# Editing an antibody Fv against ribonuclease P protein component 2

The target is ribonuclease P protein component 2 from Methanobacteriales: MKLKILPSSLRYKKRYIAFEIISELSLNRRDIINIIWDSCLKVYGECNVSKFRIWVTKLWCPPSLQHGRVMAGLLRCKRGEEKKVISALSLVSQYKGKRVVIHTLGVSGTMRAAMRKFILPLLKNSSGKLEK

The starting Fv, with each chain numbered sequentially: VH: EVQLVESGGGLVQPKGSLKLSCAASGFTFSDYLMNWVRQAPGKGLEWVARIYIFLGKYVTYYADSVKDRFTISRDDSQSMLYLQMNNLKTEDTAMYYCVRALLTYWGQGTSVTVSS VL: DIQMTQSPASLSASVGETVTITCRASGNINFNLAWFQQKQGKSPQLLVYNARKLADGVPSRFSGSGSGTQYSLKINSLQPEDFGSYYCQHVGVRTYTFGGGTKLEIK

The predicted pose of the binder on its target:
Amino acid sequence: MKLKILPSSLRYKKRYIAFEIISELSLNRRDIINIIWDSCLKVYGECNVSKFRIWVTKLWCPPSLQHGRVMAGLLRCKRGEEKKVISALSLVSQYKGKRVVIHTLGVSGTMRAAMRKFILPLLKNSSGKLEK
Amino acid sequence: EVQLVESGGGLVQPKGSLKLSCAASGFTFSDYLMNWVRQAPGKGLEWVARIYIFLGKYVTYYADSVKDRFTISRDDSQSMLYLQMNNLKTEDTAMYYCVRALLTYWGQGTSVTVSS
Amino acid sequence: DIQMTQSPASLSASVGETVTITCRASGNINFNLAWFQQKQGKSPQLLVYNARKLADGVPSRFSGSGSGTQYSLKINSLQPEDFGSYYCQHVGVRTYTFGGGTKLEIK
């Protein structure tokens, strides 16, 4: 039996932001976390960022044959703060002197919906077709 | 030290096929999204295709002008990028560039001429 | 799909003049715009990324500006080496889209 501390109502105070990263350097999990935190802190300052309750919940799983390169992920934040977080992500332009671009793919209320709507469709275009 | 060297261009007849190659060195090739960009003689730049690895699969995207005729692929063990071009048309005549990720590093290009 | 409209298509100017090249996107691209310079017979080179940031080694007489759907590249005090072609480029989620280009010629 798992201990449940809080009712399900706390699950609705969160938003999940799906994002994709393109970079001119290899990025691991620590790099992605630093990029996101540094941008939020630079734009909004420590007092405001603490209110966002930011947590990197999922990063692009390393393929079994790869070097752990990160291309996508999910970010959790407090409901109502997602526009501010998205704005900070859009302002990312570099890391360690190399170009980086972060695209927000979408926002959802649950991790499952974020995966279904925004992350798994990235594989759909492996057939070589551009979607509208 | 980043180097991208294209090869395999040449003269080909319409409806013919050609396979371009790009040898990459100076970086960990498998970590990077790769692109093909082309430029018709005296014309502007046109992005053609890109490829990267996501969740253990190669993910590809194509410009509408080449969709269903061109296939981008890669061999990460040999640090090679490829573009298989089928059913070629005269409007495919261009210099083809191998380009890394955010288009910061460009090869010198390989010329493709489609002429009857 | 985002369409990029670049103007003018060609531009004549003298050394020492200031010129501006514009690029309009069919929708908001949130600073995901780069500028490239291509000299005759050469591969394109990155000048500006994220709309406003100069790439390494690019002279300060180049500057990028804009937001939303409207972006500009300004070249102050033109030098002989600045003549060539200029392209804007949207860094899209799945695709990259170039503007039509601007040929900058010496008058």

Every structure and every verdict on binding here comes from prediction, and none from measurement.

## Heavy Leu55 to Met and heavy Gly56 to Ser

In CDR-H2, heavy Leu55 rests against the target's Trp60 and Leu123, while heavy Gly56 grazes the target's Pro63. How does a mutant with Met and Ser at these positions compare with the starting design?

Result: The pair is computed to be favorable, and this mutant becomes the working design. Met55 keeps both contacts and adds the target's Leu120, while Ser56 forms a backbone hydrogen bond with the target's Leu130. The longer, flexible Met may reach further across this hydrophobic patch, but neither edit can be credited alone.

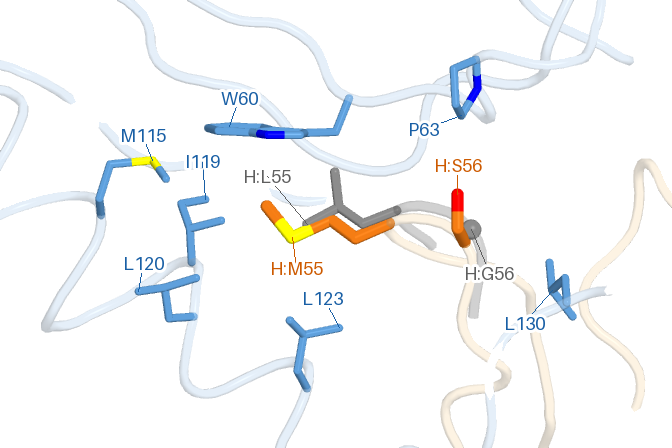
Heavy Leu55 to Met and Gly56 to Ser, with old side chains gray, new ones orange, and target residues including Trp60, Leu120, Leu123 and Leu130 blue. Only one of the repeated predictions is pictured each time, with dashes for its possible hydrogen bonds; only those that persist from model to model count as bonds in the text.

## Light Tyr49 to Phe

Light Tyr49, a framework residue, lies against the target's Ser93 and Arg99. What happens when Phe removes its hydroxyl?

Result: The edit is computed to be unfavorable, so Tyr stays. Phe meets the same target residues, and the contacts do not explain the setback.

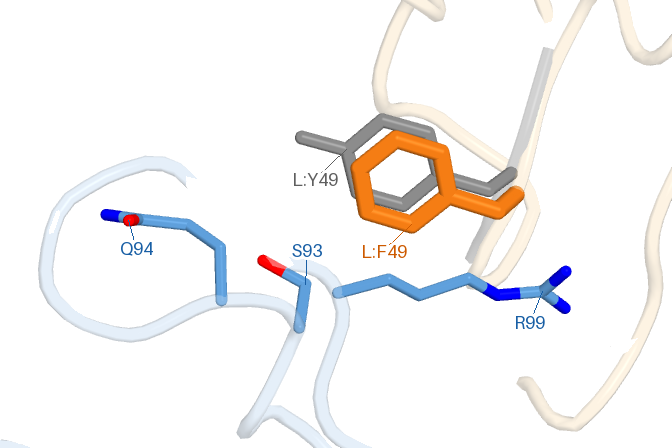
Light Tyr49 to Phe beside the target's Ser93, Gln94 and Arg99.

## Light Asn32 to His

Light Asn32 in CDR-L1 only brushes the target's Val101 and His103. How does His fare here?

Result: His is computed to be favorable and joins the working design. It settles against both target residues, probably because its flat, compact ring covers this stretch of strand better than a small amide does.

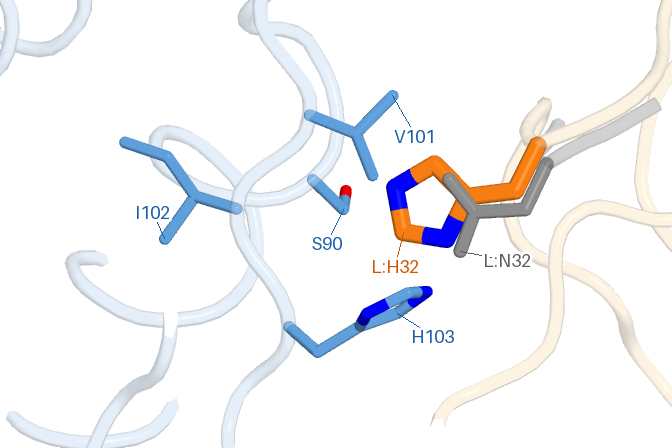
Light Asn32 to His with the target's Ser90, Val101, Ile102 and His103.

## Heavy Phe54 to Tyr

Heavy Phe54 in CDR-H2 sits among the target's Trp60, Ala72, Ile119, Leu122 and Leu123. What does adding a hydroxyl to its ring do?

Result: This mutant is computed to be unfavorable and is set aside. Tyr loses the target's Ile119, and heavy Met55 loses the target's Leu120. A polar hydroxyl is probably hard to accommodate in a close-fitting hydrophobic pocket.

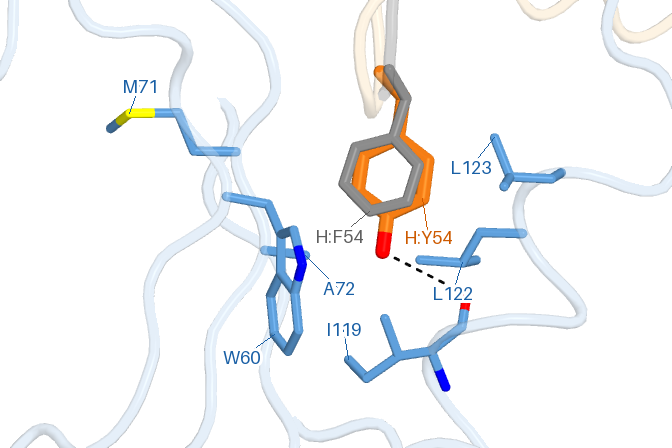
Heavy Phe54 to Tyr among the target's Trp60, Ala72, Ile119, Leu122 and Leu123.

## Heavy Leu33 to Tyr

In CDR-H1, heavy Leu33 makes glancing contact with the target's Ile22. What follows from placing the larger Tyr here?

Result: The change is computed to be strongly unfavorable, and Leu remains. Tyr does press against the target's Ile22 and Val70. However, heavy Thr60 and Leu102 lose backbone hydrogen bonds to the target's Asn125 and Glu24, respectively, and heavy Met55 leaves the target's Leu120. The bulky ring may wedge neighboring parts of the interface apart.

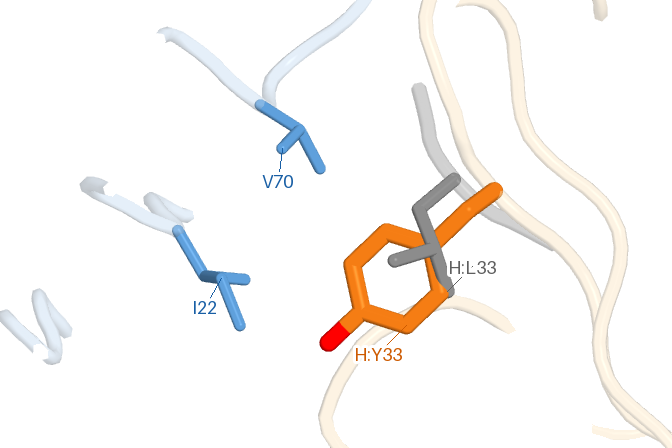
Heavy Leu33 to Tyr next to the target's Ile22 and Val70.

## Light His32 to Ser and light Tyr49 to Trp

Light His32 covers the target's Val101 and His103, and light Tyr49 meets its Ser93 and Arg99. How does a mutant fare with the first shrunk to Ser and the second enlarged to Trp?

Result: Together the edits are computed to be strongly unfavorable, and neither is kept. Ser32 only skims the target's Val101, while Trp49 trades the target's Ser93 for Gln94 and retains Arg99. Contacts made by CDR-H2 also disappear. Losing the His ring is a plausible cost, though it cannot be separated from the effect of Trp.

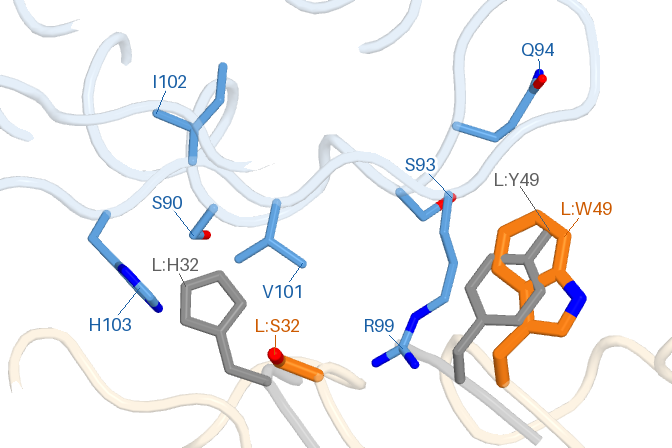
Light His32 to Ser and Tyr49 to Trp with the target's Ser93, Gln94, Arg99, Val101 and His103.

## Heavy Ser56 to Thr

In the current model, heavy Ser56 lightly touches the target's Pro63, Gly128 and Leu130. Does the extra methyl group of Thr matter?

Result: The edit is computed to be neutral, so the working design keeps Ser. Thr makes similarly faint contact with the target's Pro63, Lys129 and Leu130, suggesting that the methyl finds little to engage.

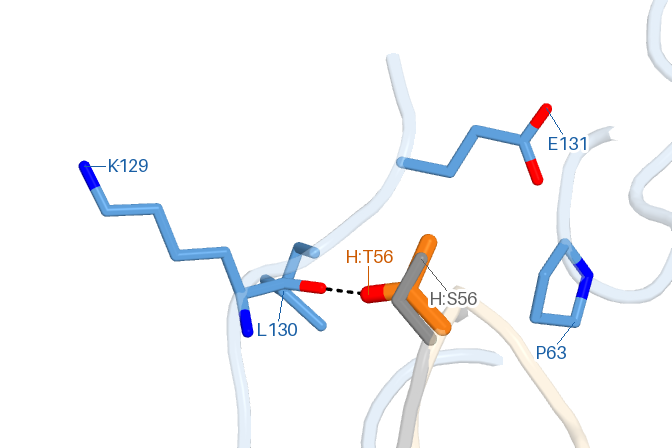
Heavy Ser56 to Thr near the target's Pro63, Lys129 and Leu130.

## Heavy Phe54 to Leu

The ring of heavy Phe54 occupies the pocket lined by the target's Trp60, Ala72, Ile119, Leu122 and Leu123. How does the smaller, aliphatic Leu compare?

Result: Leu is computed to be strongly unfavorable and is dropped. It finds no consistent contact with the target, and heavy Met55 comes away from the target's Trp60 and Leu120. Hydrophobicity alone seems insufficient: the reach and flat shape of Phe probably anchor this part of the loop.

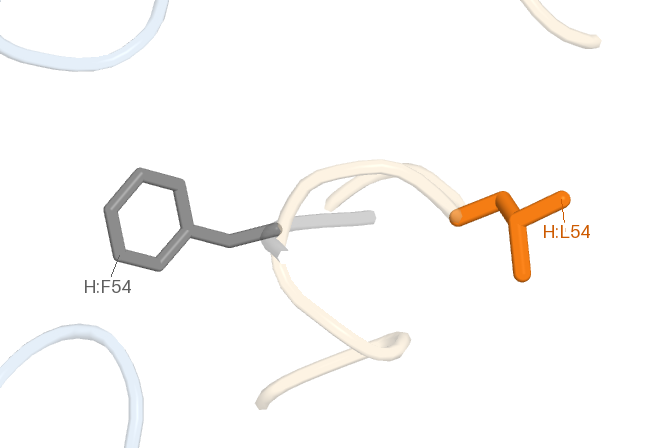
Heavy Phe54 to Leu, with the old binder laid onto the new pose and no target residue near enough to draw.

## Heavy Phe54 to Trp

Heavy Phe54 bridges the target's Trp60 and Ala72 and the helical residues Ile119, Leu122 and Leu123. What does a larger aromatic side chain do here?

Result: With Trp, the mutant is computed to be unfavorable, and Phe stays. Trp reaches all the same residues, but heavy Met55 loses the target's Leu120, and heavy Thr104 no longer rests against the target's Glu24. Making room for the larger ring may disturb the fit elsewhere.

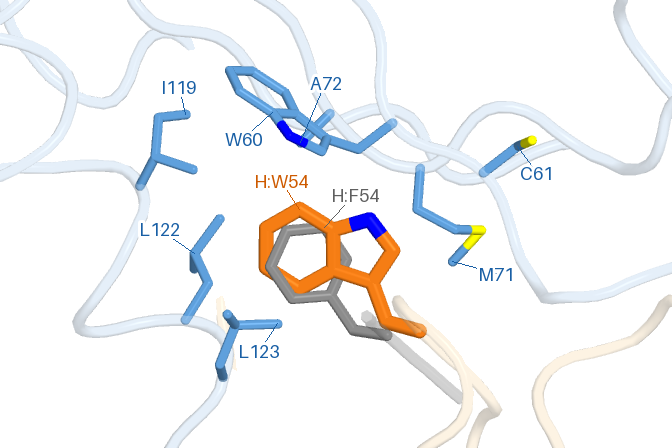
Heavy Phe54 to Trp among the target's Trp60, Ala72, Ile119, Leu122 and Leu123.

## Light His32 to Arg

Light His32 lies over the target's Val101 and His103. What comes of substituting the long, positively charged Arg?

Result: The substitution is computed to be unfavorable, leaving His in place. On the target, Arg keeps His103, gains Ser90 and hydrogen-bonds to the backbone of Ile102, but gives up Val101. Covering that hydrophobic side chain may be worth more than the added polar contacts.

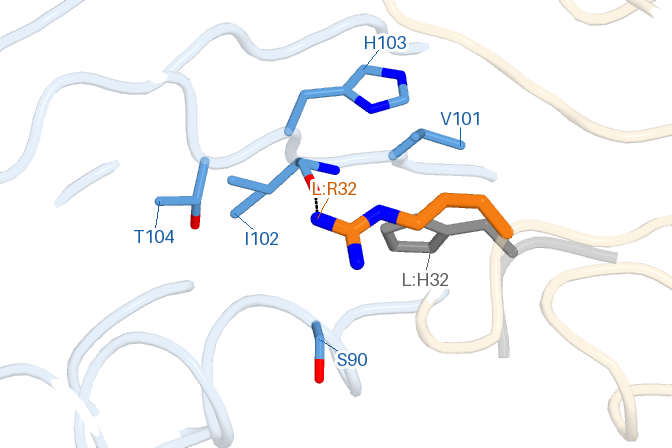
Light His32 to Arg with the target's Ser90, Val101, Ile102 and His103.

## Heavy Ala101 to Ile

Heavy Ala101 in CDR-H3 scarcely reaches the target's Ser23 and Glu24. How does the bulkier, branched Ile fare?

Result: Ile is computed to be favorable and enters the working design. It nestles against the target's Ile22, although the target's Glu24 loses a salt bridge with heavy Arg100 and a backbone hydrogen bond with heavy Leu102. The new hydrophobic packing appears to outweigh those losses.

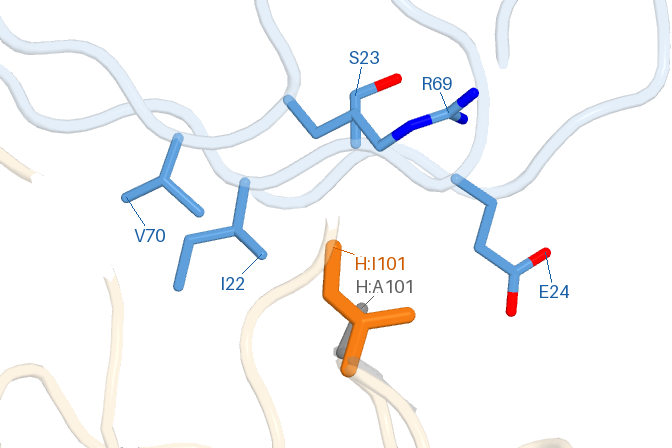
Heavy Ala101 to Ile beside the target's Ile22, Ser23 and Glu24.

## Heavy Thr104 to Arg and light Val93 to Tyr

Heavy Thr104 in CDR-H3 touches and hydrogen-bonds to the target's Glu24, while light Val93 in CDR-L3 rests on the target's His103 and Leu105. What do Arg and Tyr at these positions do together?

Result: The combination is computed to be neutral and is not carried forward. Arg104 forms a salt bridge with the target's Glu24, and Tyr93 adds the target's Leu122 to the existing contacts. The edits may each matter little, or their effects may cancel.

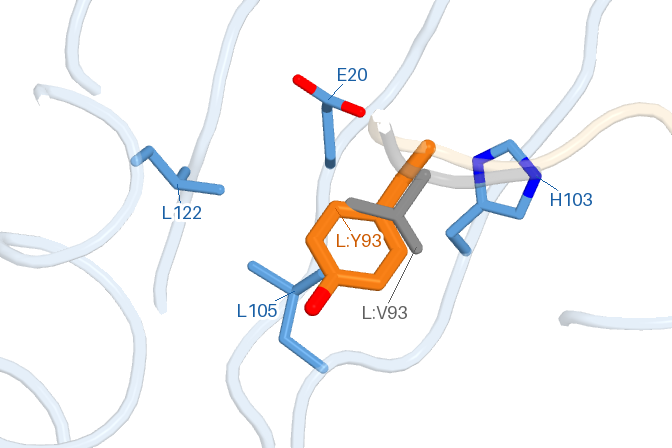
Light Val93 to Tyr with the target's Glu20, His103, Leu105 and Leu122.

## Heavy Ser56 to Met and light Lys53 to Ser

Heavy Ser56 now grazes only the target's Pro63, and light Lys53 in CDR-L2 brushes the target's Ser93 and Gln94. What happens when the first grows to Met and the second shrinks to Ser?

Result: This mutant is computed to be strongly unfavorable, and both edits are discarded. The binder shifts on the target, with Met56 lying against the target's Val70, Met71 and Leu122, and heavy Phe54 losing the target's Trp60, Ala72 and Leu122. Light Ser53 stays loosely near the target's Ser93. Met may compete with Phe54 for the hydrophobic surface, but the paired edits leave the cause uncertain.

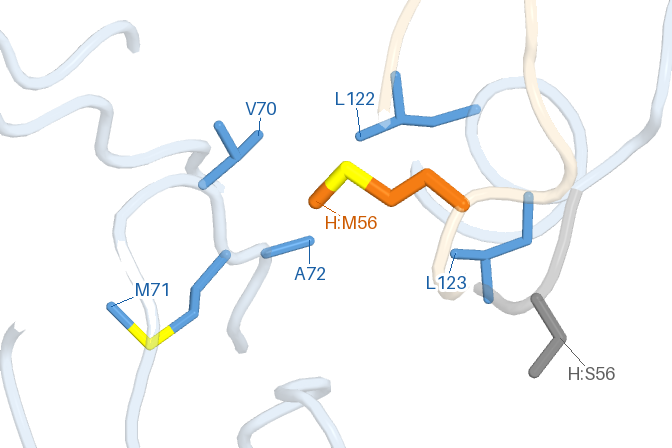
Heavy Ser56 to Met near the target's Val70, Met71 and Leu122, with the old binder laid onto the new pose.

## Heavy Leu102 to Gln

Heavy Leu102 in CDR-H3 contacts the target's Ile22, Arg99 and Val101, with a backbone hydrogen bond to that Arg. How does the similarly sized but polar Gln compare?

Result: Gln is computed to be strongly unfavorable, so Leu is retained. Gln keeps the target's Ile22 and Arg99 but loses the hydrogen bond, and both it and light Val91 lose the target's Val101. An amide is probably a poor match for this nonpolar surface.

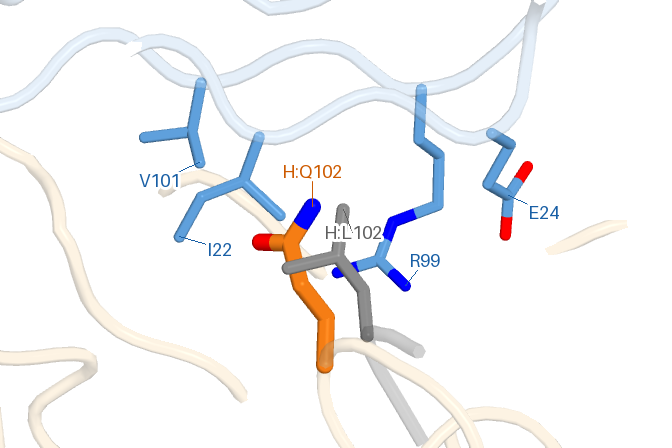
Heavy Leu102 to Gln with the target's Ile22, Glu24, Arg99 and Val101.

## Heavy Tyr32 to Phe

Heavy Tyr32 in CDR-H1 leans on the target's Arg69 and hydrogen-bonds to it. What is the effect of removing its hydroxyl?

Result: The effect is computed to be negligible, and Tyr stays. Phe loses the hydrogen bond but still lies against the target's Arg69, so that bond probably contributes little.

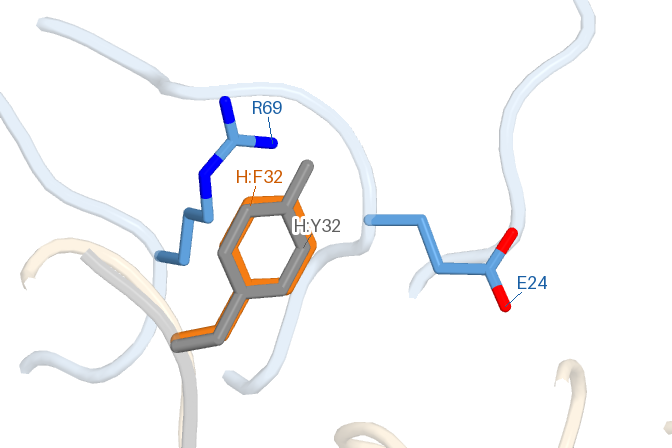
Heavy Tyr32 to Phe beside the target's Glu24 and Arg69.

## Heavy Tyr58 to Thr

Heavy Tyr58 in CDR-H2 rests on the target's Leu130 and shares a backbone hydrogen bond with the target's Ser127. How does the smaller Thr fare?

Result: This edit is computed to be neutral and is not adopted. Thr only brushes the target's Asn125, while heavy Thr60 and Tyr61 gain contacts along the target's Lys124 to Ser126. The target's tail may rearrange enough to compensate.

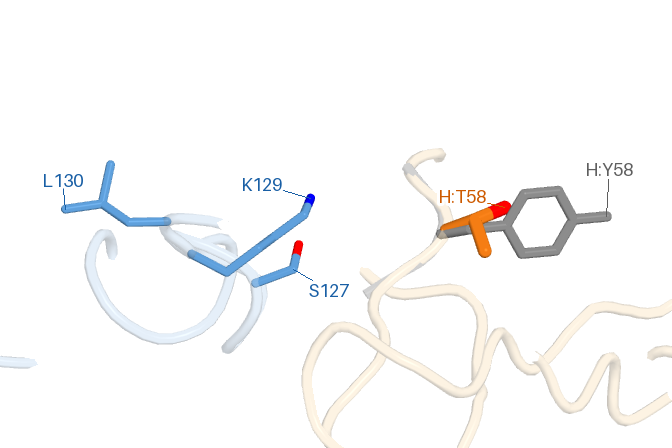
Heavy Tyr58 to Thr near the target's Ser127, Lys129 and Leu130.

## The final design

The best design carries heavy Leu55 to Met, Gly56 to Ser and Ala101 to Ile, together with light Asn32 to His. It is computed to be far more favorable than the start, and its interface is predicted with confidence.

Its sequence: VH: EVQLVESGGGLVQPKGSLKLSCAASGFTFSDYLMNWVRQAPGKGLEWVARIYIFMSKYVTYYADSVKDRFTISRDDSQSMLYLQMNNLKTEDTAMYYCVRILLTYWGQGTSVTVSS VL: DIQMTQSPASLSASVGETVTITCRASGNINFHLAWFQQKQGKSPQLLVYNARKLADGVPSRFSGSGSGTQYSLKINSLQPEDFGSYYCQHVGVRTYTFGGGTKLEIK

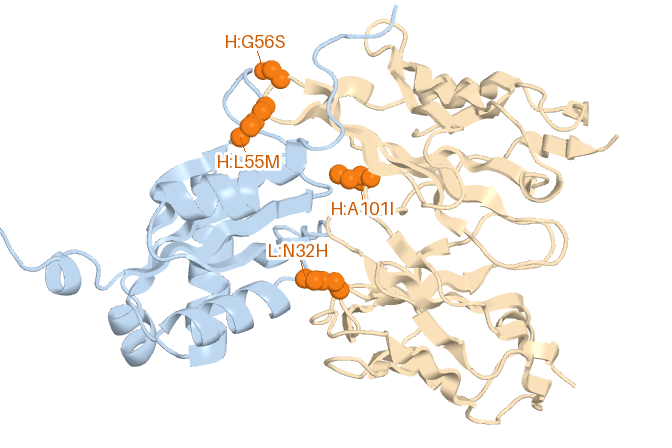
The whole final complex, with the target pale blue, the binder pale orange and the side chains that differ from the start shown as orange spheres.

## What this target wants from a binder

The predictions favor well-fitted hydrophobic side chains on two target patches. The pocket around the target's Trp60, Leu122 and Leu123 prefers Phe at heavy 54 over Tyr, Trp and especially Leu. Beside it, Met at heavy 55 and Ser at heavy 56 are favored as a pair, with Thr tolerated at 56.

Along the target's Ile22, Val101 and His103, the models prefer Ile at heavy 101, Leu at heavy 102 and the compact ring of His at light 32. Nearby, light 49 does better with Tyr than Phe. By contrast, the hydroxyl of heavy Tyr32 and the ring of heavy Tyr58 appear dispensable.

The predictions argue against a bulky ring at heavy 33, a polar amide at heavy 102 and Arg at light 32. They also disfavor Met at heavy 56 with Ser at light 53, and Ser at light 32 with Trp at light 49. New contacts do not appear to pay when they unseat heavy Phe54 and Met55 or uncover the target's Val101.